Engineer: The target is a VOC family protein from Cyanobacteriota.

Target sequence: MLYTDYATLTLSSPNLARLRQFYRTLLDIAPSFEFPNTYVEFQIGLFRFGIFQPRQEHAGEFAASSGGAMSLCLEVDNLEQAIAAVEAAHSAIAAAPPRPASPIITDFHGREAYAYDPDGNRLILHESGHPATF

Starting minibinder sequence: MRTEERIREVNGNRVRLVIYYDDDGEVEYAQLYIDSLDKRGKRSRVRVQAAAPAVDALILLFEAYS

This is the structural model for those sequences.
């Protein structure tokens, strides 16, 4: 049995400062902890979300993870506004998104779109039709 | 298709894990739902979705909430 105080979900980034500023702008919260050029953490309620920059000699170990099996999903009040907020976060770092946002997908659970951070990590933006079912 | 659901309550906040299995009984993907209050008292709702290769990591994250 593993005994631990808490855990974080951590992204690797070749450009920590850029990704930090993107999420600072998008989430409108300051990092909960940071060590310059090495690690930044955001706390979103109970969820701890970290970003670290690998040393250059280890960068190859992390190169494939950004297109991967895991996505951060953000529940939003208005999907169009959330898509615009992602665009504004890219503008704040003077960059275009590496991949355009998906079309809006609508079903009876709500609406969603895929967006991408500067490193190509997927963000799922979801506007719920039924907030009580979360 | 089969799902497995686990729920933890953490100081009045809710963390919910749902694991989805394909028709062959293999894990297909999972979703971790975190419904909590932030420091301003605002409701924060975060979901993490993991395809099969990452589901074990999501289970470990779920188990870390206490």
């Amino acid at each position: 049995m593993l005994y631990t105080d808490y855990a974080t979900l951590t992204l690797s980034s070749p450009n920590l400062a850029r990704l930090r500023q993107f999420y600072r702008t998008l989430l409108d919260i300051a990092p909960s902890f940071e060590f310059p050029n090495t690690y930044v953490e955001f706390q979103i309620g109970l969820f701890r979300f970290g970003i670290f920059q690998p040393r250059q000699e280890h960068a190859g170990e992390f190169a494939a993870s950004s297109g991967g099996a895991m996505s951060l999903c953000l529940e939003v009040d208005n999907l169009e506004q959330a898509i615009a907020a992602v665009e504004a976060a890219h503008s704040a770092i003077a960059a275009a998104p590496p991949r355009p946002a998906s079309p809006i997908i609508t079903d009876f659970h709500g609406r969603e779109a895929y967006a991408y951070d500067p490193d190509g990590n997927r963000l799922i933006l979801h506007e719920s039709g039924h907030p009580a079912t979360f | 298709m089969r799902t497995e659901e686990r729920i933890r309550e953490v100081n009045g906040n809710r963390v919910r894990l749902v694991i989805y299995y394909d028709d062959d009984g293999e894990v297909e993907y999972a979703q971790l739902y975190i419904d909590s209050l932030d420091k301003r008292g605002k409701r924060s709702r975060v979901r993490v979705q993991a395809a099969a290769p990452a589901v074990d990591a999501l289970i470990l994250l779920f188990e870390a909430y206490s």

Analyst: All structures and outcomes here are computed rather than measured, with effects on binding predicted from modelled interfaces.

Engineer: What happens with binder mutations Arg47→Lys, in the fourth strand, and Ala64→Gly, in the helix?

Analyst: The start has no reliable pose, so neither residue has known contacts. The pair is predicted to be deleterious and is dropped. Glycine may loosen the helix, but the variant offers no clear interface to explain the result.

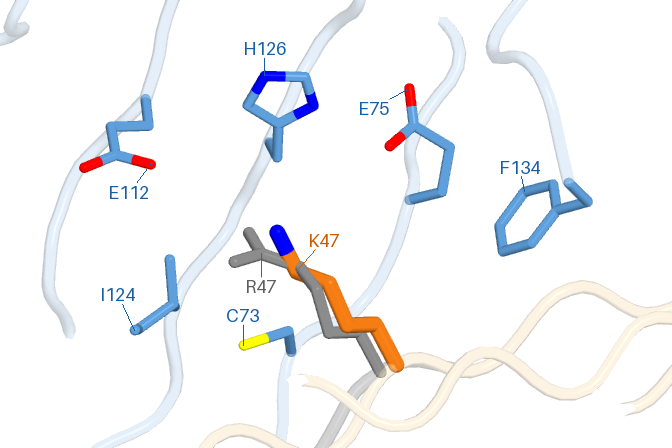
Arg47→Lys near target Cys73, Glu75 and His126, with the old side chain gray, the new one orange and target residues blue. Only one of the repeated predictions is pictured each time, with dashes for its possible hydrogen bonds; the text follows the consensus of the predictions, so the two can differ.

Engineer: What about Val15→Pro, Arg47→Thr and Ala51→Val in the binder's strands, with Tyr65→Ser near its end?

Analyst: This variant is less likely to bind than the start, by the model, and its pose is also unresolved. Proline could disrupt the second strand, though no mutation is isolated. The start remains the running best.

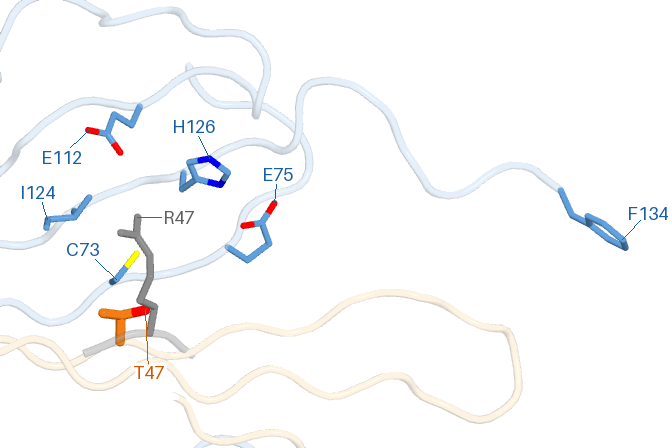
Arg47→Thr near target Cys73, Glu75 and His126.

Engineer: And Arg14→Lys, Tyr33→Phe, Val46→Leu and Ala50→His, all in strands?

Analyst: They are predicted to be deleterious and are set aside. With no dependable pose before or after, contacts cannot say why.

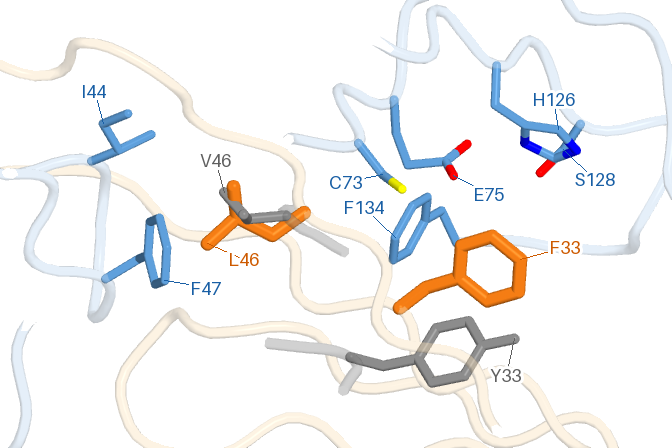
Val46→Leu and Tyr33→Phe near target Ile44, Phe47 and Phe134.

Engineer: How do Asp38→Gly, in the third strand, and Gln49→Asn, in the fourth, fare?

Analyst: The pair is predicted to be beneficial and becomes the running best. A pose emerges in which binder Asn49 makes a backbone hydrogen bond with target Ser71, and binder Gly38 grazes target Gly45. This suggests that the fourth strand pairs with a target strand, though either mutation could be responsible.

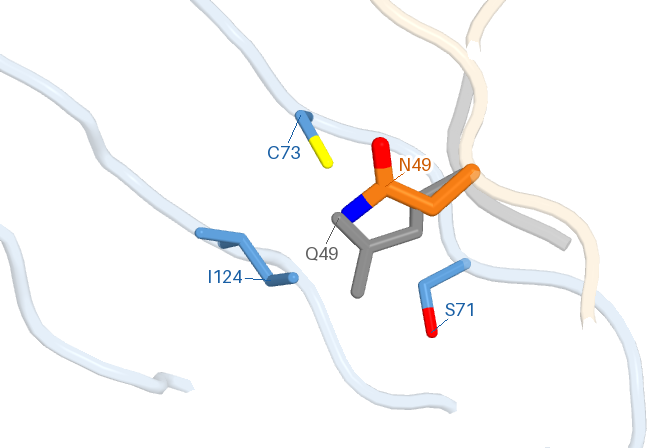
Gln49→Asn near target Ser71, Cys73 and Ile124.

Engineer: Next are Asn13→Gly, Gln31→Asn, Asn49→Glu and Ser66→Asn. Binder Asn13 rests on target Leu46, Asn49 pairs with target Ser71, and the others lack lasting contacts.

Analyst: By the model, this variant is more likely to bind, so all are carried forward. Glu49 keeps the backbone bond, which needs no particular side chain, Gly13 only brushes target Leu46, and Asn66 grazes target Thr4. Binder Ile34 and Tyr65 now engage target Leu46 while binder Val10 and Ser36 stop packing on it, and binder Tyr33 leaves target Phe134. The gain may come from this resettling around the exposed leucine.

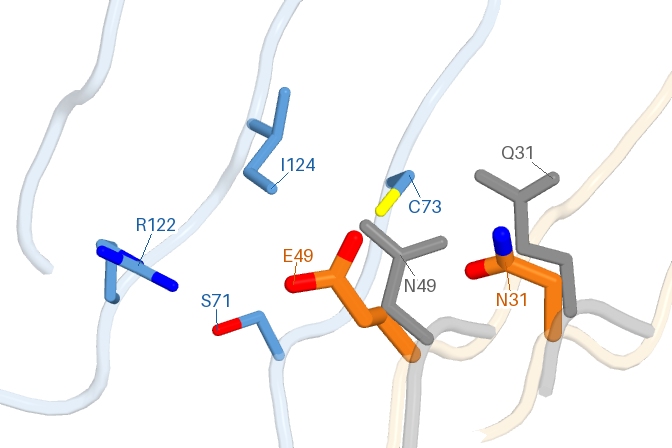
Asn49→Glu and Gln31→Asn near target Ser71, Cys73 and Arg122.

Engineer: Consider Ser36→Ala, Arg45→Lys, Val46→Leu and Ala54→Ser. Ser36 packs on target Gly45 and hydrogen-bonds to target Leu46's backbone. Arg45 lies against target Glu75, Val46 against target Ile44 and Phe47, and helical Ala54 against target Ala69.

Analyst: The set is predicted to be strongly deleterious and is discarded. No reliable pose survives. Alanine lacks serine's hydrogen-bonding hydroxyl, and leucine may fit poorly where valine sat, but the causes cannot be separated.

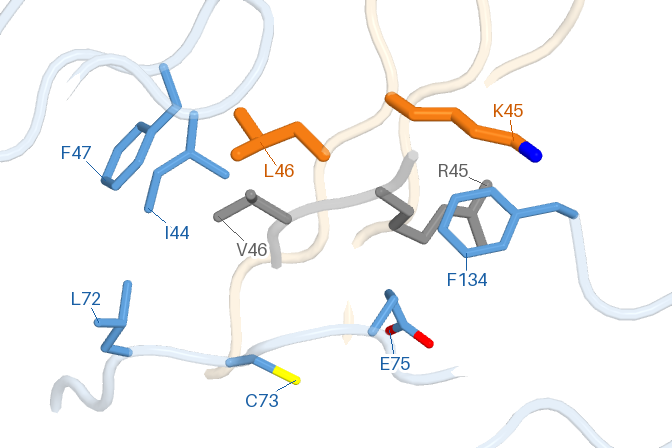
Val46→Leu and Arg45→Lys near target Ile44, Phe47 and Glu75.

Engineer: What of Ile34→Leu and Asp35→Tyr, in the third strand? Ile34 packs against target Leu46 and Phe47, while Asp35 only skims that leucine.

Analyst: This variant is less likely to bind, by the model, and is dropped. Its pose is uncertain. Isoleucine branches at the beta carbon, which suits strands, so leucine may sit less well here, although the bulky tyrosine could equally be responsible.

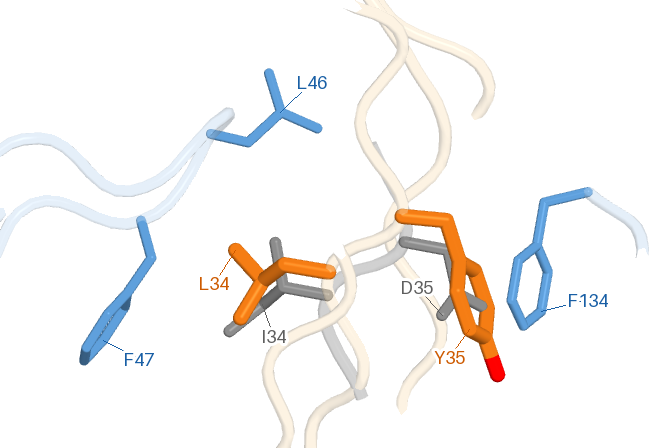
Ile34→Leu and Asp35→Tyr near target Leu46, Phe47 and Phe134.

Engineer: And Val10→Leu with Val48→Ile? Val10, in the first strand, brushes target Leu46. Val48, in the fourth, nestles against target Leu9, Phe47 and Met70.

Analyst: They are predicted to be neutral, leaving the running best unchanged. Leu10 remains peripheral, and Ile48 keeps target Leu9 and Phe47 but loses Met70. That greasy patch seems to accept either beta-branched residue, with no evident reward for extra size.

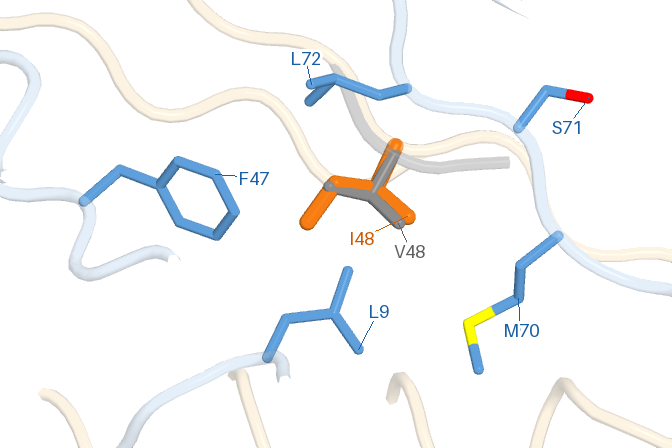
Val48→Ile near target Leu9, Phe47 and Met70.

Engineer: How about Glu5→Thr and Asn66→Ser? Glu5, in the first strand, has no regular target partner, and terminal Asn66 grazes target Thr4.

Analyst: The model finds this variant about as likely to bind, and it is not kept. Neither new residue holds a contact, so the touch on target Thr4 appears dispensable.

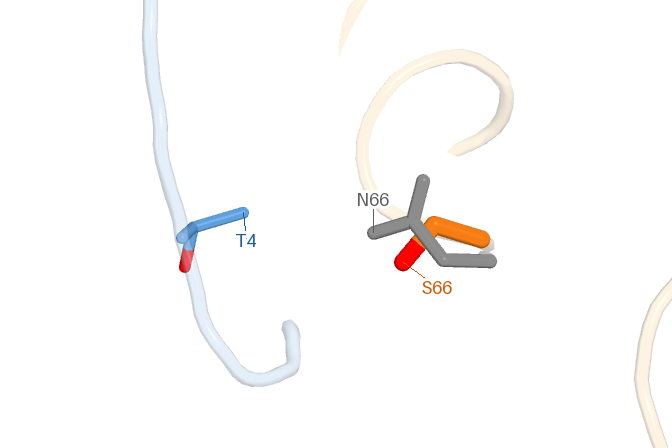
Asn66→Ser near target Thr4.

Engineer: Take Arg14→Glu, Ile34→Leu, Arg43→Trp and Tyr65→Leu. Arg14 skims target Leu46, Ile34 packs on target Leu46 and Phe47, and Arg43 on target Phe134. Tyr65 both covers target Leu46 and hydrogen-bonds to its backbone.

Analyst: The variant is far less likely to bind, by the model, and is discarded. It has no dependable pose. Several mutations disturb the surroundings of target Leu46, plausibly an anchor point, but none can be singled out.

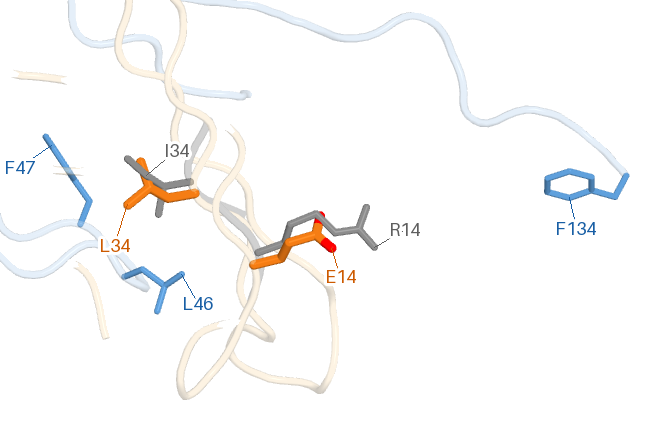
Ile34→Leu and Arg14→Glu near target Leu46, Phe47 and Phe134.

Engineer: What about Asn11→Pro, Arg45→Val, Val46→Leu and Ala51→Ile? Loop residue Asn11 brushes target Leu46, Arg45 meets target Glu75, and Val46 meets target Ile44 and Phe47. Ala51 packs on target Ala69 and pairs with its backbone.

Analyst: These are predicted to be strongly deleterious, so the running best stands. The pose is lost. Most lie along the pairing strand, where altered shapes could keep the backbones apart. Every variant with Val46→Leu so far fares worse, though always with other mutations present.

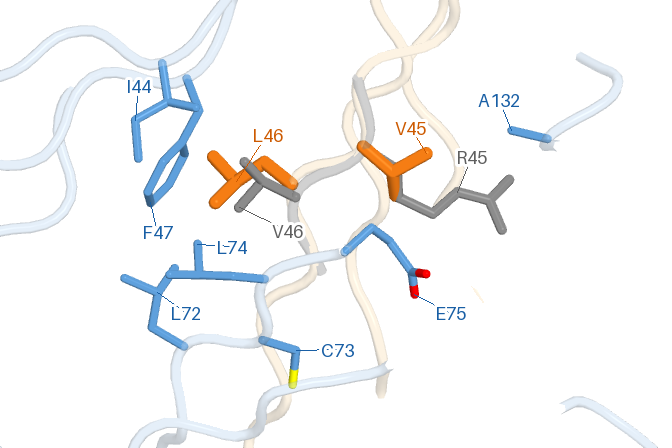
Val46→Leu and Arg45→Val, overlaid on the earlier design's pose, near target Ile44, Phe47 and Glu75.

Engineer: And Asn11→Glu with Arg47→Trp? Asn11 lightly touches target Leu46, while Arg47 lies against target Cys73 and forms a backbone bond with it.

Analyst: The pair is predicted to be beneficial and gives the new running best. Trp47 keeps both interactions and also reaches target Glu75 and His126, while binder Val46 gains target Leu74. The broad indole ring probably covers this face of the target's sheet better than a flexible arginine. Glu11 stays marginal, so the contacts point to tryptophan without isolating it.

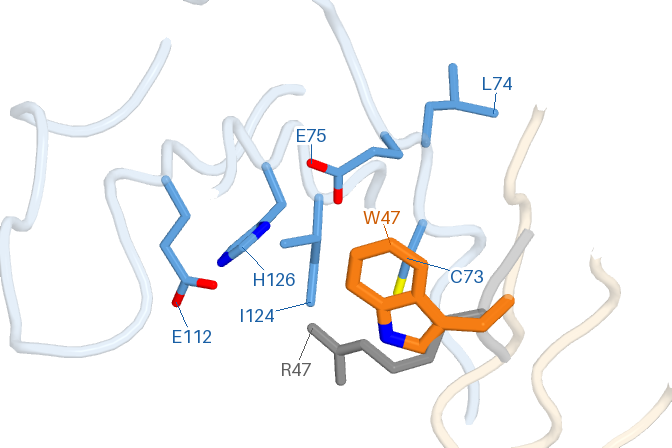
Arg47→Trp near target Cys73, Glu75 and His126.

Engineer: How do Ile34→Val and Pro53→Lys fare? Ile34 sits on target Leu46 and Phe47, and Pro53, early in the helix, has no persistent contact.

Analyst: This variant is more likely to bind, by the model, and both are carried forward. Val34 retains both partners, and Lys53 now packs on target Ala69. Valine preserves the beta branch that leucine lacks, while lysine's long aliphatic stem may extend the interface. Either could supply the gain.

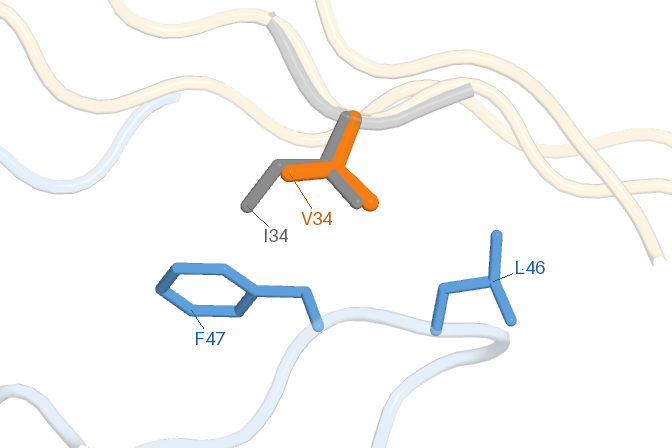
Ile34→Val near target Leu46 and Phe47.

Engineer: Then Val34→Ala and Arg43→Leu? Val34 contacts target Leu46 and Phe47, and Arg43, in the fourth strand, rests on target Phe134.

Analyst: They are predicted to be strongly deleterious and are dropped. No trustworthy pose remains. Alanine may be too small to cover the hydrophobic pair, and leucine lacks arginine's flat, charged group, which can stack on aromatic rings. Their effects are not separated.

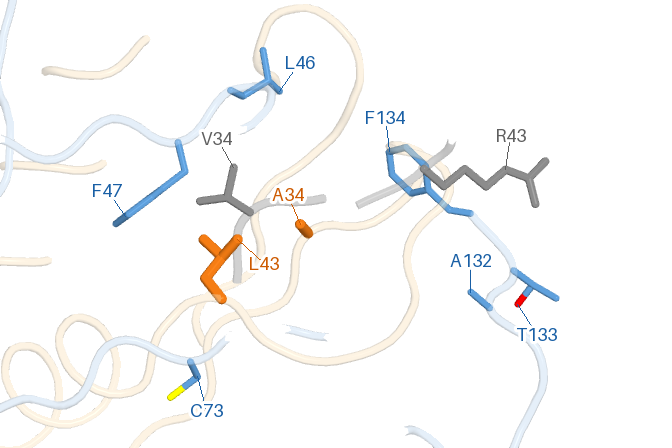
Arg43→Leu and Val34→Ala, overlaid on the earlier design's pose, near target Leu46, Phe47 and Phe134.

Engineer: Consider Glu5→Thr, Ile7→Thr, Gly38→Asp and Ser44→Val, all in strands. Only Ser44 regularly touches the target, lightly, at Gly45.

Analyst: The set is predicted to be beneficial and becomes the running best. Binder Val44 brushes target Ile44 and Gly45, Asp38 grazes target Gly45, and the threonines make no steady contact. Binder Ser36 regains packing on target Leu46, and binder Lys42 forms a salt bridge with target Asp77. Valine's preference for strands may steady this end of the interface. Restoring Asp38 also suggests that glycine is not needed there.

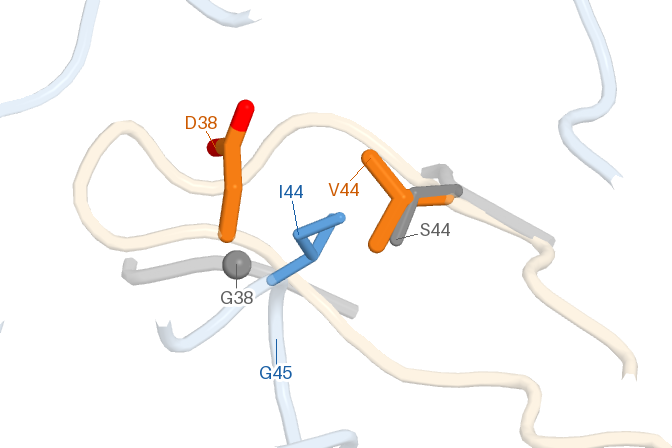
Ser44→Val and Gly38→Asp near target Ile44 and Gly45.

Engineer: What about Trp47→Arg and Asp56→Pro? Trp47 pairs with target Cys73 and covers it along with target Glu75 and His126. Helical Asp56 has no lasting contact.

Analyst: The model rates this variant less likely to bind, so it is not kept. Arg47 holds target Cys73 and gains a salt bridge with target Glu112, but loses Glu75 and His126. Binder Val46 loses target Leu74, while binder Ala54 picks up target Ala69. The salt bridge may not repay the lost packing, though proline could also strain the helix.

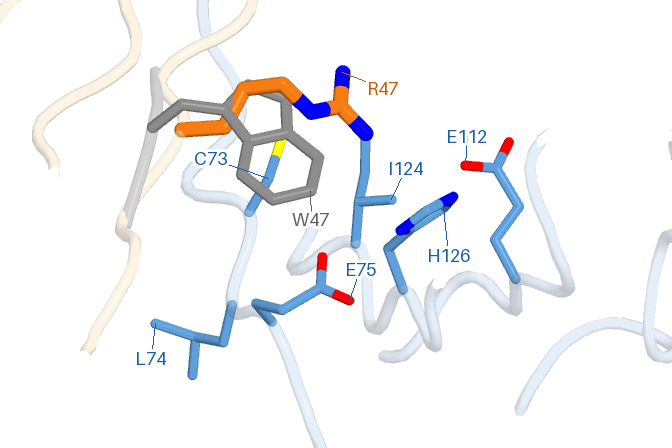
Trp47→Arg near target Cys73, Glu112 and His126.

Engineer: And Tyr29→Trp, in the third strand, with Lys39→Ala, in a loop? Neither holds a target contact.

Analyst: These are predicted to be neutral, and the running best stays. The replacements make no steady contact either, so a larger ring seems to offer little away from the interface.

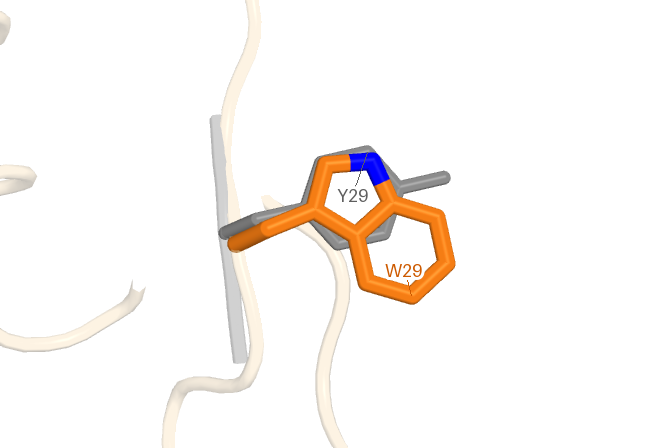
Tyr29→Trp, with no target residue close enough to be drawn.

Engineer: How about Val46→Trp, Trp47→Thr, Ala51→Phe and Ala64→Trp? On the target, Val46 meets Ile44, Phe47 and Leu74; Trp47 meets Cys73, Glu75 and His126; Ala51 meets Ala69; and Ala64 meets Ala7.

Analyst: By the model, this variant is far less likely to bind, and it is discarded. The pose becomes unreliable. Large rings probably crowd sites that suit small residues, while threonine gives up tryptophan's coverage. No single cause is established.

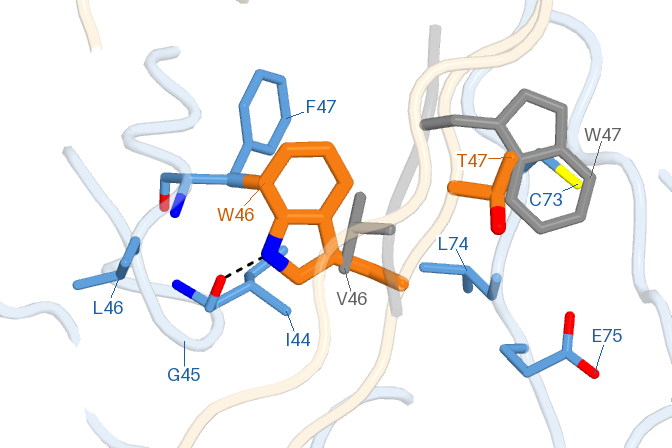
Trp47→Thr and Val46→Trp near target Ile44, Phe47 and Cys73.

Engineer: What of Trp47→Arg with Ala57→Gln? Trp47 spans target Cys73, Glu75 and His126, and helical Ala57 skims target Met70.

Analyst: The pair is predicted to be deleterious and is dropped. Gln57 packs on target Met70 and binder Ala54 gains target Ala69, but Arg47 keeps only target Cys73, and binder Val46 again loses target Leu74. Both reversions to arginine shed the same contacts alongside different mutations, which strengthens the case for tryptophan.

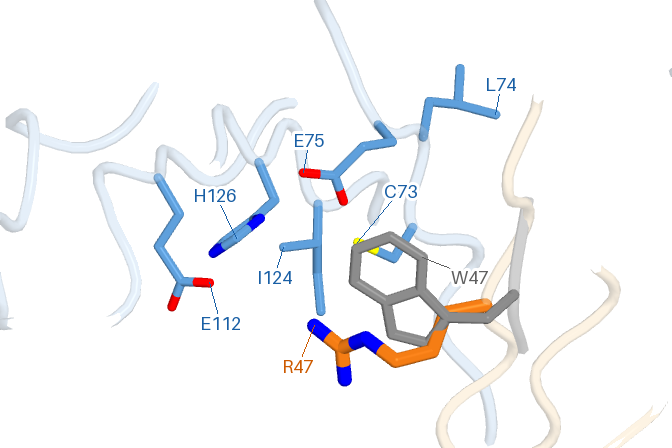
Trp47→Arg near target Cys73, Glu75 and His126.

Engineer: Which design is best overall?

Analyst: The variant that adds Glu5→Thr, Ile7→Thr, Gly38→Asp and Ser44→Val. By the model, it is far more likely to bind than the start, and its interface is confidently predicted.

Final sequence: MRTETRTREVEGGRVRLVIYYDDDGEVEYANLYVDSLDKRGKRVRVWVEAAAKAVDALILLFEAYN

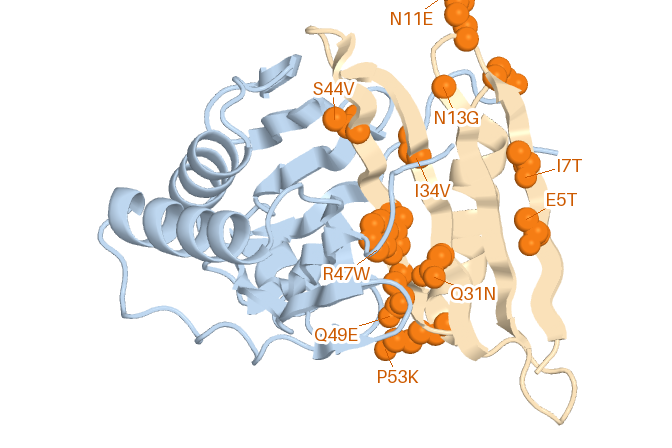
The final complex, with the target pale blue, the binder pale orange and side chains that differ from the start as orange spheres.

Engineer: What does this target want from a binder?

Analyst: The predictions favor extending its sheet. Binder Arg45, Trp47, Glu49 and Ala51 pair through their backbones with target Glu75, Cys73, Ser71 and Ala69, respectively. Along that strand, they favor a broad aromatic at position 47 and compact, beta-branched hydrophobics at 46 and 48, which meet target Phe47 and its nonpolar neighbors.

Around target Leu46, they favor binder Val34 for packing, with Ser36 and Tyr65 hydrogen-bonding to the target's backbone. At the edges, binder Lys42 pairs with target Asp77, and binder Arg43 and Asp35 lie against target Phe134. The binder's helix adds Lys53 on target Ala69, Ala54 on target Met70, and Leu61 and Ala64 on target Ala7.

The predictions disfavor larger residues at binder positions 46 and 51, leucine or alanine at 34, and replacing Arg43, Arg45 or Trp47. Those mutations all come in combination with others, so each caution is an inference.